Redesigning a nanobody interface on a GrpB family protein

A phenylalanine exposed in a loop is the most distinctive feature of this binding site: a broad, greasy aromatic ring among mostly polar and charged neighbors. The target is a GrpB family protein from Shewanella sp. SR44-3, and the sequence used may be one domain of it. The binder is a nanobody, a single antibody domain that contacts its target mainly through three loops, CDR1 to CDR3. Structures and binding changes alike were computed with a structure prediction model, never measured in the laboratory, so whether any of these designs really binds is unknown.

Target sequence: MIVEVVPYRLEWRKDFEIEKEVLIKYLGGHISEIHHIGSTSVIGLAAKPIIDIILEVPSLIKLDSELNVFQVLGYEAMGEFGIRGRRYYRKGGGNRTHQIHAFEVGDANIDRHIAFRDYLAAHPAVRLEYQDLKIQLAKECENDIDQYCTGKDSFVKHHEAKALQWVAKV

Starting nanobody sequence: EVQLVESGGGLVQPGGSLRLSCTASGMTKKIDYLGWYRQAPGNQRELAATISYRGSTYYADSVKGRFTISRDKNTVYLQMNSLKPEDTAVYYCHLVRMMSLGGHREYWGQGTQVTVSS

Predicted starting complex, target first:
Amino acid sequence: MIVEVVPYRLEWRKDFEIEKEVLIKYLGGHISEIHHIGSTSVIGLAAKPIIDIILEVPSLIKLDSELNVFQVLGYEAMGEFGIRGRRYYRKGGGNRTHQIHAFEVGDANIDRHIAFRDYLAAHPAVRLEYQDLKIQLAKECENDIDQYCTGKDSFVKHHEAKALQWVAKV
Amino acid sequence: EVQLVESGGGLVQPGGSLRLSCTASGMTKKIDYLGWYRQAPGNQRELAATISYRGSTYYADSVKGRFTISRDKNTVYLQMNSLKPEDTAVYYCHLVRMMSLGGHREYWGQGTQVTVSS
Repeated sequence: MIVEVVPYRLEWRKDFEIEKEVLIKYLGGHISEIHHIGSTSVIGLAAKPIIDIILEVPSLIKLDSELNVFQVLGYEAMGEFGIRGRRYYRKGGGNRTHQIHAFEVGDANIDRHIAFRDYLAAHPAVRLEYQDLKIQLAKECENDIDQYCTGKDSFVKHHEAKALQWVAKV
Repeated sequence: EVQLVESGGGLVQPGGSLRLSCTASGMTKKIDYLGWYRQAPGNQRELAATISYRGSTYYADSVKGRFTISRDKNTVYLQMNSLKPEDTAVYYCHLVRMMSLGGHREYWGQGTQVTVSS
């Protein structure tokens, strides 16, 4: 398996801000909000060094007209790529650096990603458990990629549900 | 091992039709999304169409109204009508199995040539 998990780097926050400024400059007319998400957005969490970005947009259909702009910025458009109501874009080819997930304002996927990020930020024990799991899976996965992916999936589903409950405060 | 085999490419005159197919072999788990990408000489690869497990479709603007994607289990089809010279490309089958919060596995075929010329 080609999964490299590295210690947290403060530069990831700066890398996000640099890309955010570029996206606003060239696509700002389409963007309501930009969020840093995924493991690189959580201070102290080891991660693959790939910056995950959510774009909140008023209209995905209008965003689709900007395919050439994404291409000039170095992104490959991947369509929904398995999540209904998403536009997925990736930058860096084989040396992936950034991933964009665009959703229309109000899409529940925005809330799910933000809640999970914030939950890990607020719960150091859960964050450490996630980090240890990722490091362990990266080391042990040579012969069973499906078991590696399934192990991480179970943890994420469980804590996403807890994150959503936590932010809702009943 | 998962293997994707594309077929149905070939040479066709402008205005003609072709039907591409792609079958996954060695797959033991459900595939969440299937799709077609294409790459013309000198160009970057671009998405043409996708279809979800539930049948929801997405089309690039350049092919809307002319191409129809469909699936039968782990086989995906692309019906291409009203073909134009600019549709000339290698067409790649692409399969995605989703995990939680953006985790995924993806598989690519080796490609099938479509040539539209008079």

Residues are numbered sequentially along each chain. The exposed phenylalanine is the target's Phe81. In the starting model, the binder's His94, Val96 and His104, all in CDR3, packed against it. Farther along CDR3, Arg97 and Arg105 formed salt bridges with the target's Asp146, while Ser100 and Leu101 lay on its helices. The nanobody framework covered a strand, with Arg45 paired to Glu76 and both Tyr37 and Leu47 on Met78.

Each candidate below carried one or two mutations in the parent sequence, which was replaced only when a candidate was predicted to bind better.

1. The first candidate changed serine 100 to glutamine, in CDR3, and was predicted to bind worse, so the parent sequence stood. Ser100 had hydrogen-bonded to the target's Asp153 through both backbone and side chain, and had rested on Val156 and Lys157. The model gave no reliable placement for Gln100. Glutamine is also polar but considerably larger, so limited space is a possible reason.

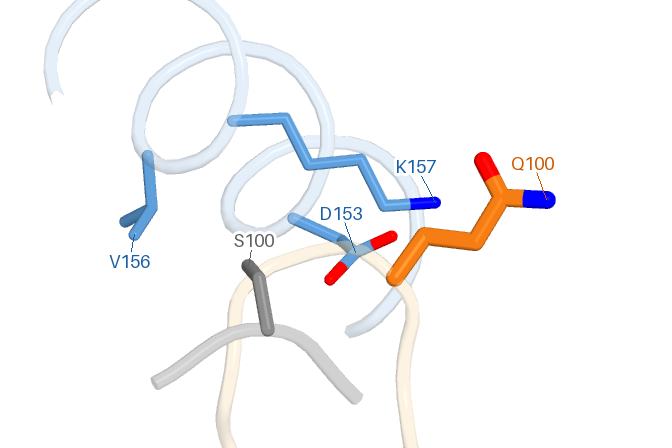
Serine 100 to glutamine, with the old side chain in gray, the new one in orange and the target's Asp153, Val156 and Lys157 in blue, laid onto the parent's pose. Only one of the repeated predictions is pictured each time, with dashes for its possible hydrogen bonds; the description keeps to bonds found in a majority of the models.

2. Next came methionine 98 to tyrosine together with methionine 99 to histidine, neighbors in CDR3. Computed binding went down, and the parent sequence was kept. Met98 had covered the target's Gly82 and Ile83, and Met99 had touched Cys149. Neither replacement was positioned with confidence. Both mutations exchanged a flexible, nonpolar side chain for a more polar ring, which may have suited these surfaces less well, but the pair cannot be separated.

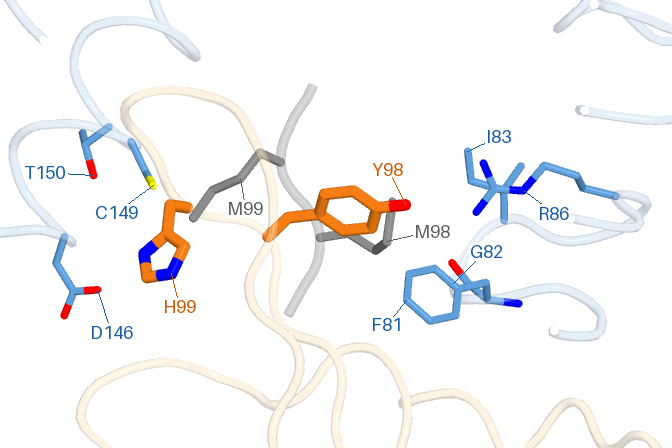
Methionine 98 to tyrosine and methionine 99 to histidine, near the target's Gly82, Ile83, Asp146 and Cys149, laid onto the parent's pose.

3. Tyrosine 33 to tryptophan, in CDR1, was predicted to impair binding, leaving the parent sequence unchanged. Tyr33 had packed on the target's Gly82, a residue with no side chain of its own. Where Trp33 would sit could not be predicted dependably. Its larger ring system may have been too bulky here, though the contacts do not establish this.

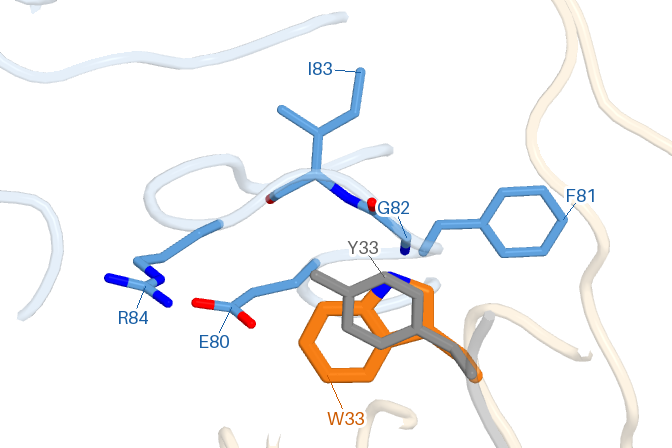
Tyrosine 33 to tryptophan, near the target's Glu80, Phe81, Gly82, Ile83 and Arg84, laid onto the parent's pose.

4. Tyrosine 58 to phenylalanine, in CDR2, was combined with glutamate 106 to proline, in CDR3. The predicted effect was negative, and the pair was not carried forward. Tyr58 had packed on the target's Arg87, and Glu106 had formed a salt bridge with Arg90. The new interface was not modelled confidently. Proline has no charge to pair with Arg90, which probably contributed, but the share owed to each mutation remains unknown.

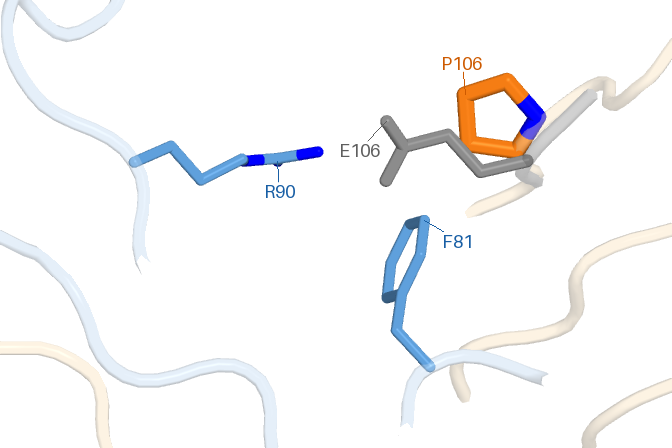
Glutamate 106 to proline, near the target's Phe81 and Arg90, laid onto the parent's pose.

5. With histidine 104 to valine, in CDR3, computed binding fell and the parent sequence remained in place. His104 had been one of the residues lying against the target's Phe81. The contacts of Val104 could not be read reliably. Valine is smaller and lacks an aromatic ring, so it may have offered Phe81 a poorer partner.

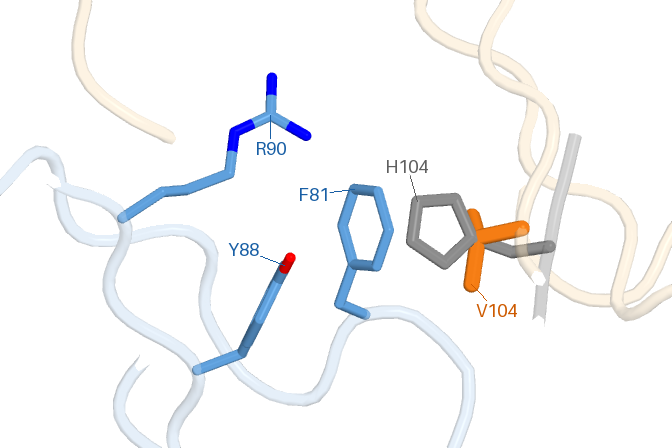
Histidine 104 to valine, near the target's Phe81, Tyr88 and Arg90, laid onto the parent's pose.

6. Leucine 101 to asparagine, also in CDR3, was predicted to bind worse and was set aside. Leu101 had reached across two helices of the target, packing on His113, Phe116, Val156 and Glu160. The model was unsure where Asn101 would go. A likely reason is polarity: asparagine gains little from burial against nonpolar residues such as Phe116 and Val156.

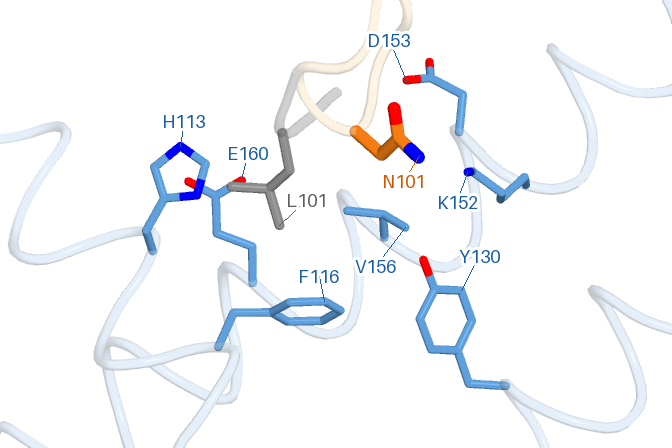
Leucine 101 to asparagine, near the target's His113, Phe116, Asp153, Val156 and Glu160, laid onto the parent's pose.

7. The same position was then given a large aromatic residue, leucine 101 to tyrosine. This too was predicted to impair binding, so Leu101 stayed in the parent sequence. Its packing on His113, Phe116, Val156 and Glu160 was the contact at stake, and no trustworthy arrangement emerged for Tyr101. Tyrosine is bulkier than leucine and carries a polar hydroxyl, either of which may have disturbed the fit.

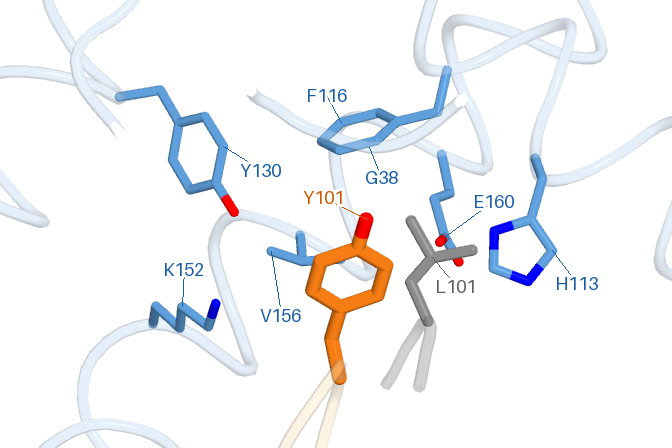
Leucine 101 to tyrosine, near the target's His113, Phe116, Val156 and Glu160.

8. Histidine 104 to tyrosine and arginine 105 to glutamate were introduced together in CDR3. The candidate was predicted to bind worse and was not adopted. His104 had packed on the target's Phe81, while Arg105 had packed on Ile145 and formed a salt bridge with Asp146. The modelled complex was too uncertain to show new contacts. Glutamate would bring negative charge toward the negative Asp146, a plausible source of repulsion, but the effect of Tyr104 cannot be isolated.

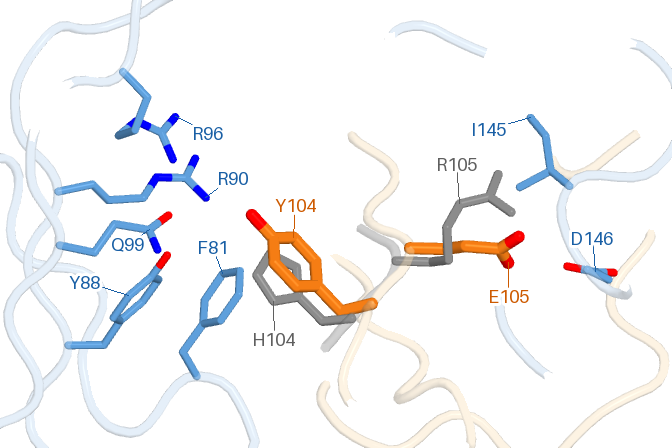
Histidine 104 to tyrosine and arginine 105 to glutamate, near the target's Phe81, Arg90, Ile145 and Asp146, laid onto the parent's pose.

9. Methionine 99 to tyrosine, in CDR3, was predicted to improve binding, and Tyr99 entered the parent sequence. Met99 had packed only on the target's Cys149. Tyr99 packed on Cys149, Thr150 and Asp153 and hydrogen-bonded to Thr150. Its larger ring and polar hydroxyl probably account for the wider contact. Elsewhere, Arg54 of the binder no longer lay close to the like-charged Arg84 of the target.

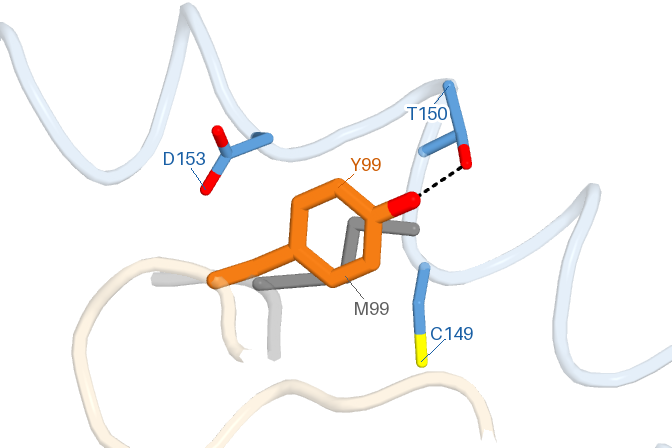
Methionine 99 to tyrosine, near the target's Cys149, Thr150 and Asp153.

10. Arginine 105 to asparagine, in CDR3, was tested on this new parent. Computed binding went up, and Asn105 was carried forward. In the parent, Arg105 had packed on the target's Asp146; Asn105 packed on both Ile145 and Asp146. The gain came despite the loss of a positive charge beside an acidic residue. A shorter, neutral side chain may simply have suited this spot better, though the contacts explain the result only in part.

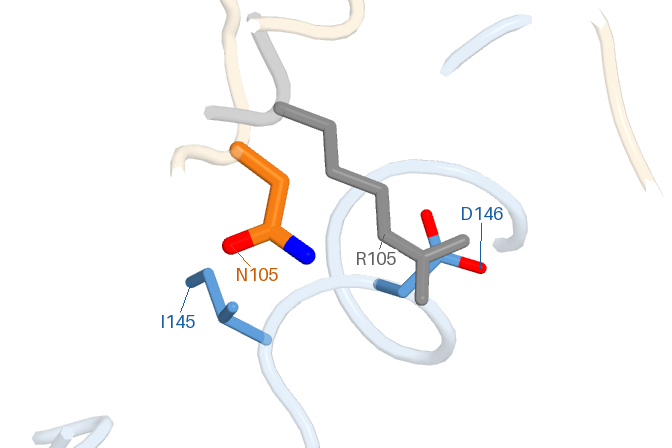
Arginine 105 to asparagine, near the target's Ile145 and Asp146.

11. Tyrosine 99 to valine was paired with tyrosine 107 to leucine, both in CDR3. The predicted effect was strongly negative, and the parent sequence was retained. Tyr99 had hydrogen-bonded to the target's Asp146 and Thr150 and packed on Cys149, Thr150 and Asp153; Tyr107 had made only marginal contact with Asp146. The new contacts were not resolved. Valine cannot replace the side-chain hydrogen bonds or the ring of Tyr99, a likely factor, but the two mutations were not tested separately.

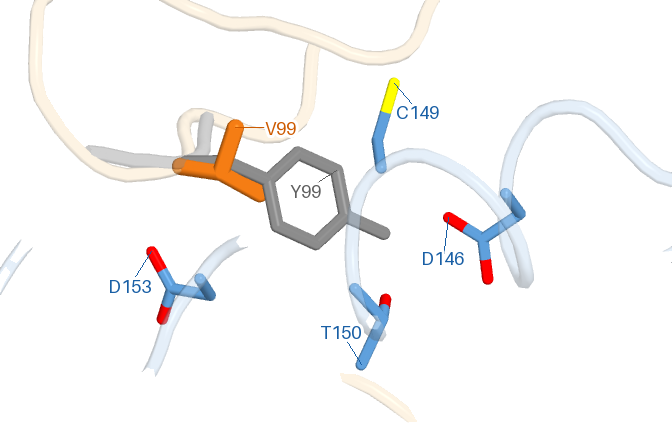
Tyrosine 99 to valine, near the target's Asp146, Cys149, Thr150 and Asp153.

12. Valine 96 to leucine, in CDR3, was predicted to bind far better and became part of the parent sequence. Val96 and Leu96 both packed on the target's Phe81, so the list of contacts hardly reveals the source of so large a gain. Leucine's extra bulk may have covered the ring more fully. The binder's Tyr33 stopped touching Phe81 in the new model.

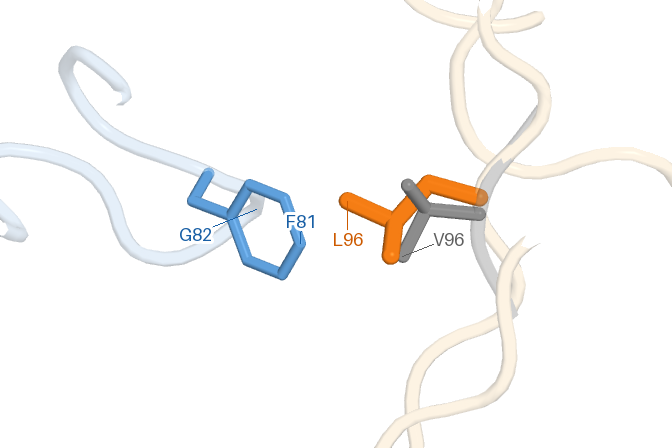
Valine 96 to leucine, near the target's Phe81 and Gly82.

13. Tyrosine 33 to alanine, in CDR1, and tyrosine 58 to threonine, in CDR2, were made together. Binding was predicted to improve, and both were kept. Tyr33 had packed on the target's Gly82, whereas Ala33 made no lasting contact. Tyr58 had packed on Gly79, Glu80 and Arg87 and hydrogen-bonded to Arg87; Thr58 only grazed Glu80. In CDR3, Asn105 and Tyr107 gained hydrogen bonds to Asp146, while Lys29 lost its salt bridge there. Perhaps the smaller side chains let the loops settle differently, but neither mutation can claim the gain alone.

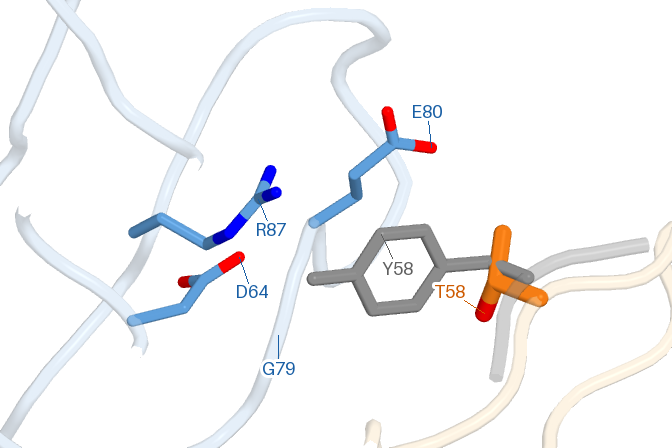
Tyrosine 58 to threonine, near the target's Asp64, Gly79, Glu80 and Arg87.

14. Tyrosine 99 to histidine was predicted to impair binding severely, so Tyr99 stayed. His99 still packed on the target's Cys149, Thr150 and Asp153, and it hydrogen-bonded to Asp146 and Asp153, where Tyr99 had bonded to Asp146 alone. Nearby, Leu101 lost its packing on Arg112 and Tyr107 its hydrogen bond to Asp146. Histidine's smaller ring may fill the site less well, but these contacts do not fully explain so large a drop.

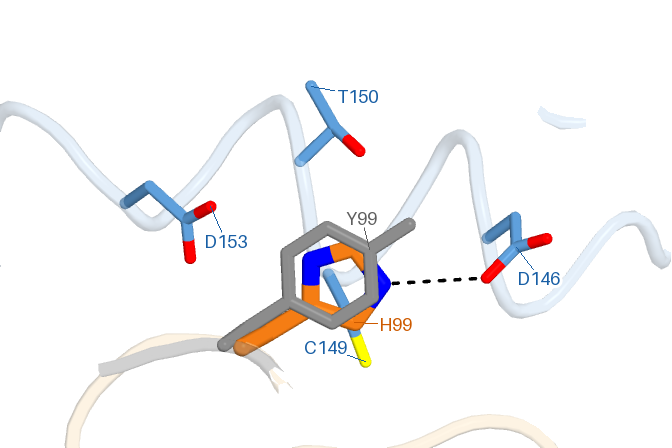
Tyrosine 99 to histidine, near the target's Asp146, Cys149, Thr150 and Asp153.

15. Leucine 96 to alanine brought a large predicted loss of binding, and the parent sequence was unchanged. Ala96 still touched the target's Phe81, but with a much smaller nonpolar side chain, the probable weakness. The binder's Gln44 also lost its contacts with Gln71 and Gly74. New contacts, including a salt bridge from Lys29 to Asp146 and packing of Met98 on Phe81, did not make up the difference.

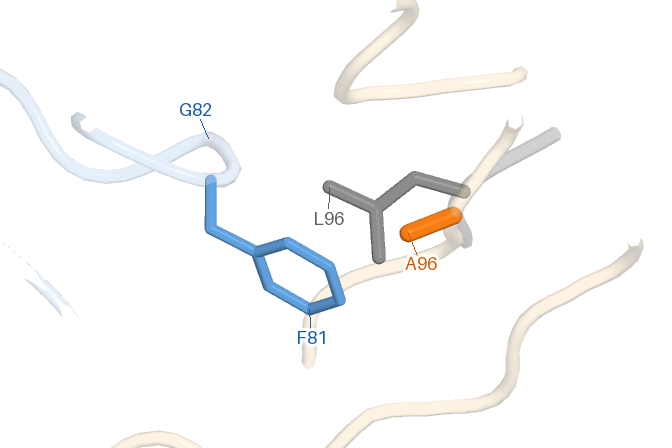
Leucine 96 to alanine, near the target's Phe81 and Gly82.

16. Leucine 101 to tyrosine was tried in the updated parent sequence and was predicted to bind worse; Leu101 was kept. Leu101 had packed on the target's Arg112, His113, Phe116 and Val156. Tyr101 held Arg112 and Val156 and added Lys157 and Glu160, but gave up His113 and Phe116. Trading nonpolar Phe116 for charged neighbors is a plausible reason. Tyr99 also lost its packing on Asp153, and Ser100 its packing on Val156.

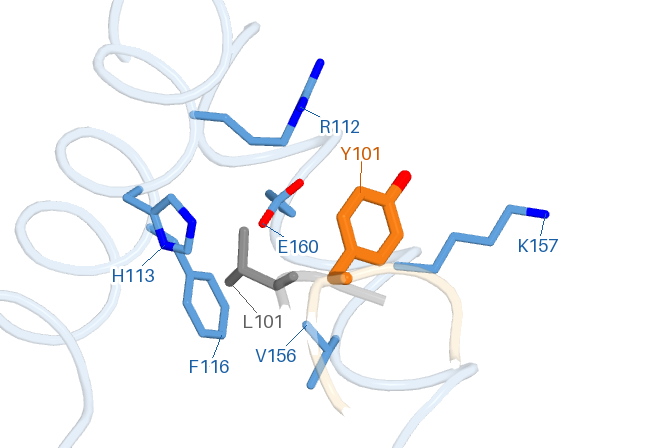
Leucine 101 to tyrosine, near the target's Arg112, His113, Phe116, Val156, Lys157 and Glu160.

17. Asparagine 105 to lysine was predicted to bind worse, and Asn105 remained. Lys105 still packed on the target's Ile145 and Asp146, but the hydrogen bonds from residue 105 and Tyr107 to Asp146 disappeared. Lys29 gained a salt bridge with Asp146, and Tyr99 a hydrogen bond to Thr150. Positive charge near Asp146 was evidently not enough; the longer side chain may have disturbed the local arrangement.

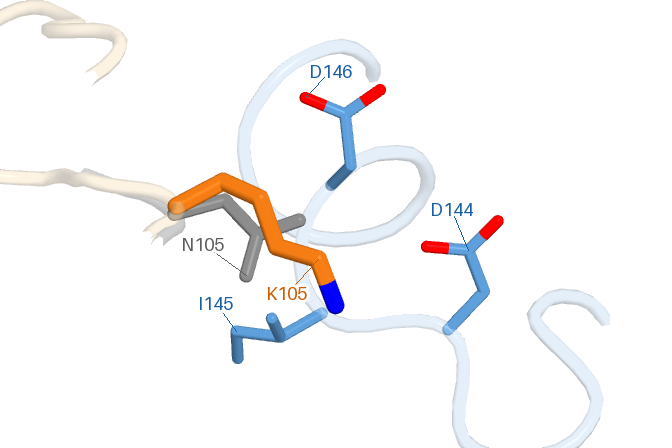
Asparagine 105 to lysine, near the target's Asp144, Ile145 and Asp146.

The overall best design was therefore the parent sequence left by the thirteenth candidate. It carried Ala33, Thr58, Leu96, Tyr99 and Asn105, and was predicted to bind far better than the starting nanobody.

Final nanobody sequence: EVQLVESGGGLVQPGGSLRLSCTASGMTKKIDALGWYRQAPGNQRELAATISYRGSTTYADSVKGRFTISRDKNTVYLQMNSLKPEDTAVYYCHLLRMYSLGGHNEYWGQGTQVTVSS

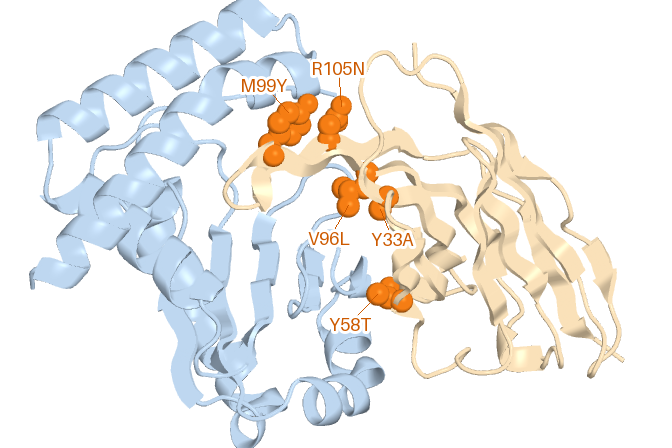
The whole final complex, with the target in pale blue, the binder in pale orange and the side chains that differ from the start as orange spheres.

The predictions favor a binder that meets this target mainly through CDR3. Position 96 needs a nonpolar side chain with enough bulk to cover Phe81: leucine was favored over both valine and alanine. Position 99 favors tyrosine beside Cys149, Thr150 and Asp153; methionine and histidine each fared worse in direct comparison, as did valine when paired with another change. Position 101 favors leucine against His113, Phe116 and Val156, and both asparagine and tyrosine are best avoided there. Serine 100, which bonds to Asp153, is better left small than enlarged to glutamine.

Near Asp146, position 105 favors short, neutral asparagine over arginine or lysine, so adding positive charge beside an acidic residue is not a dependable rule. Glutamate also fared poorly there, though alongside a change at position 104. At that position histidine is the safer choice against Phe81, since valine alone was unfavorable. Keeping Glu106 opposite Arg90 is sensible, but its replacement was tested only in a pair. Bulk at position 33 appears unnecessary: tryptophan was unfavorable, and alanine was accepted together with threonine 58. Framework contacts with Glu76, Ala77 and Met78 persist in the final model, but were never tested by mutation.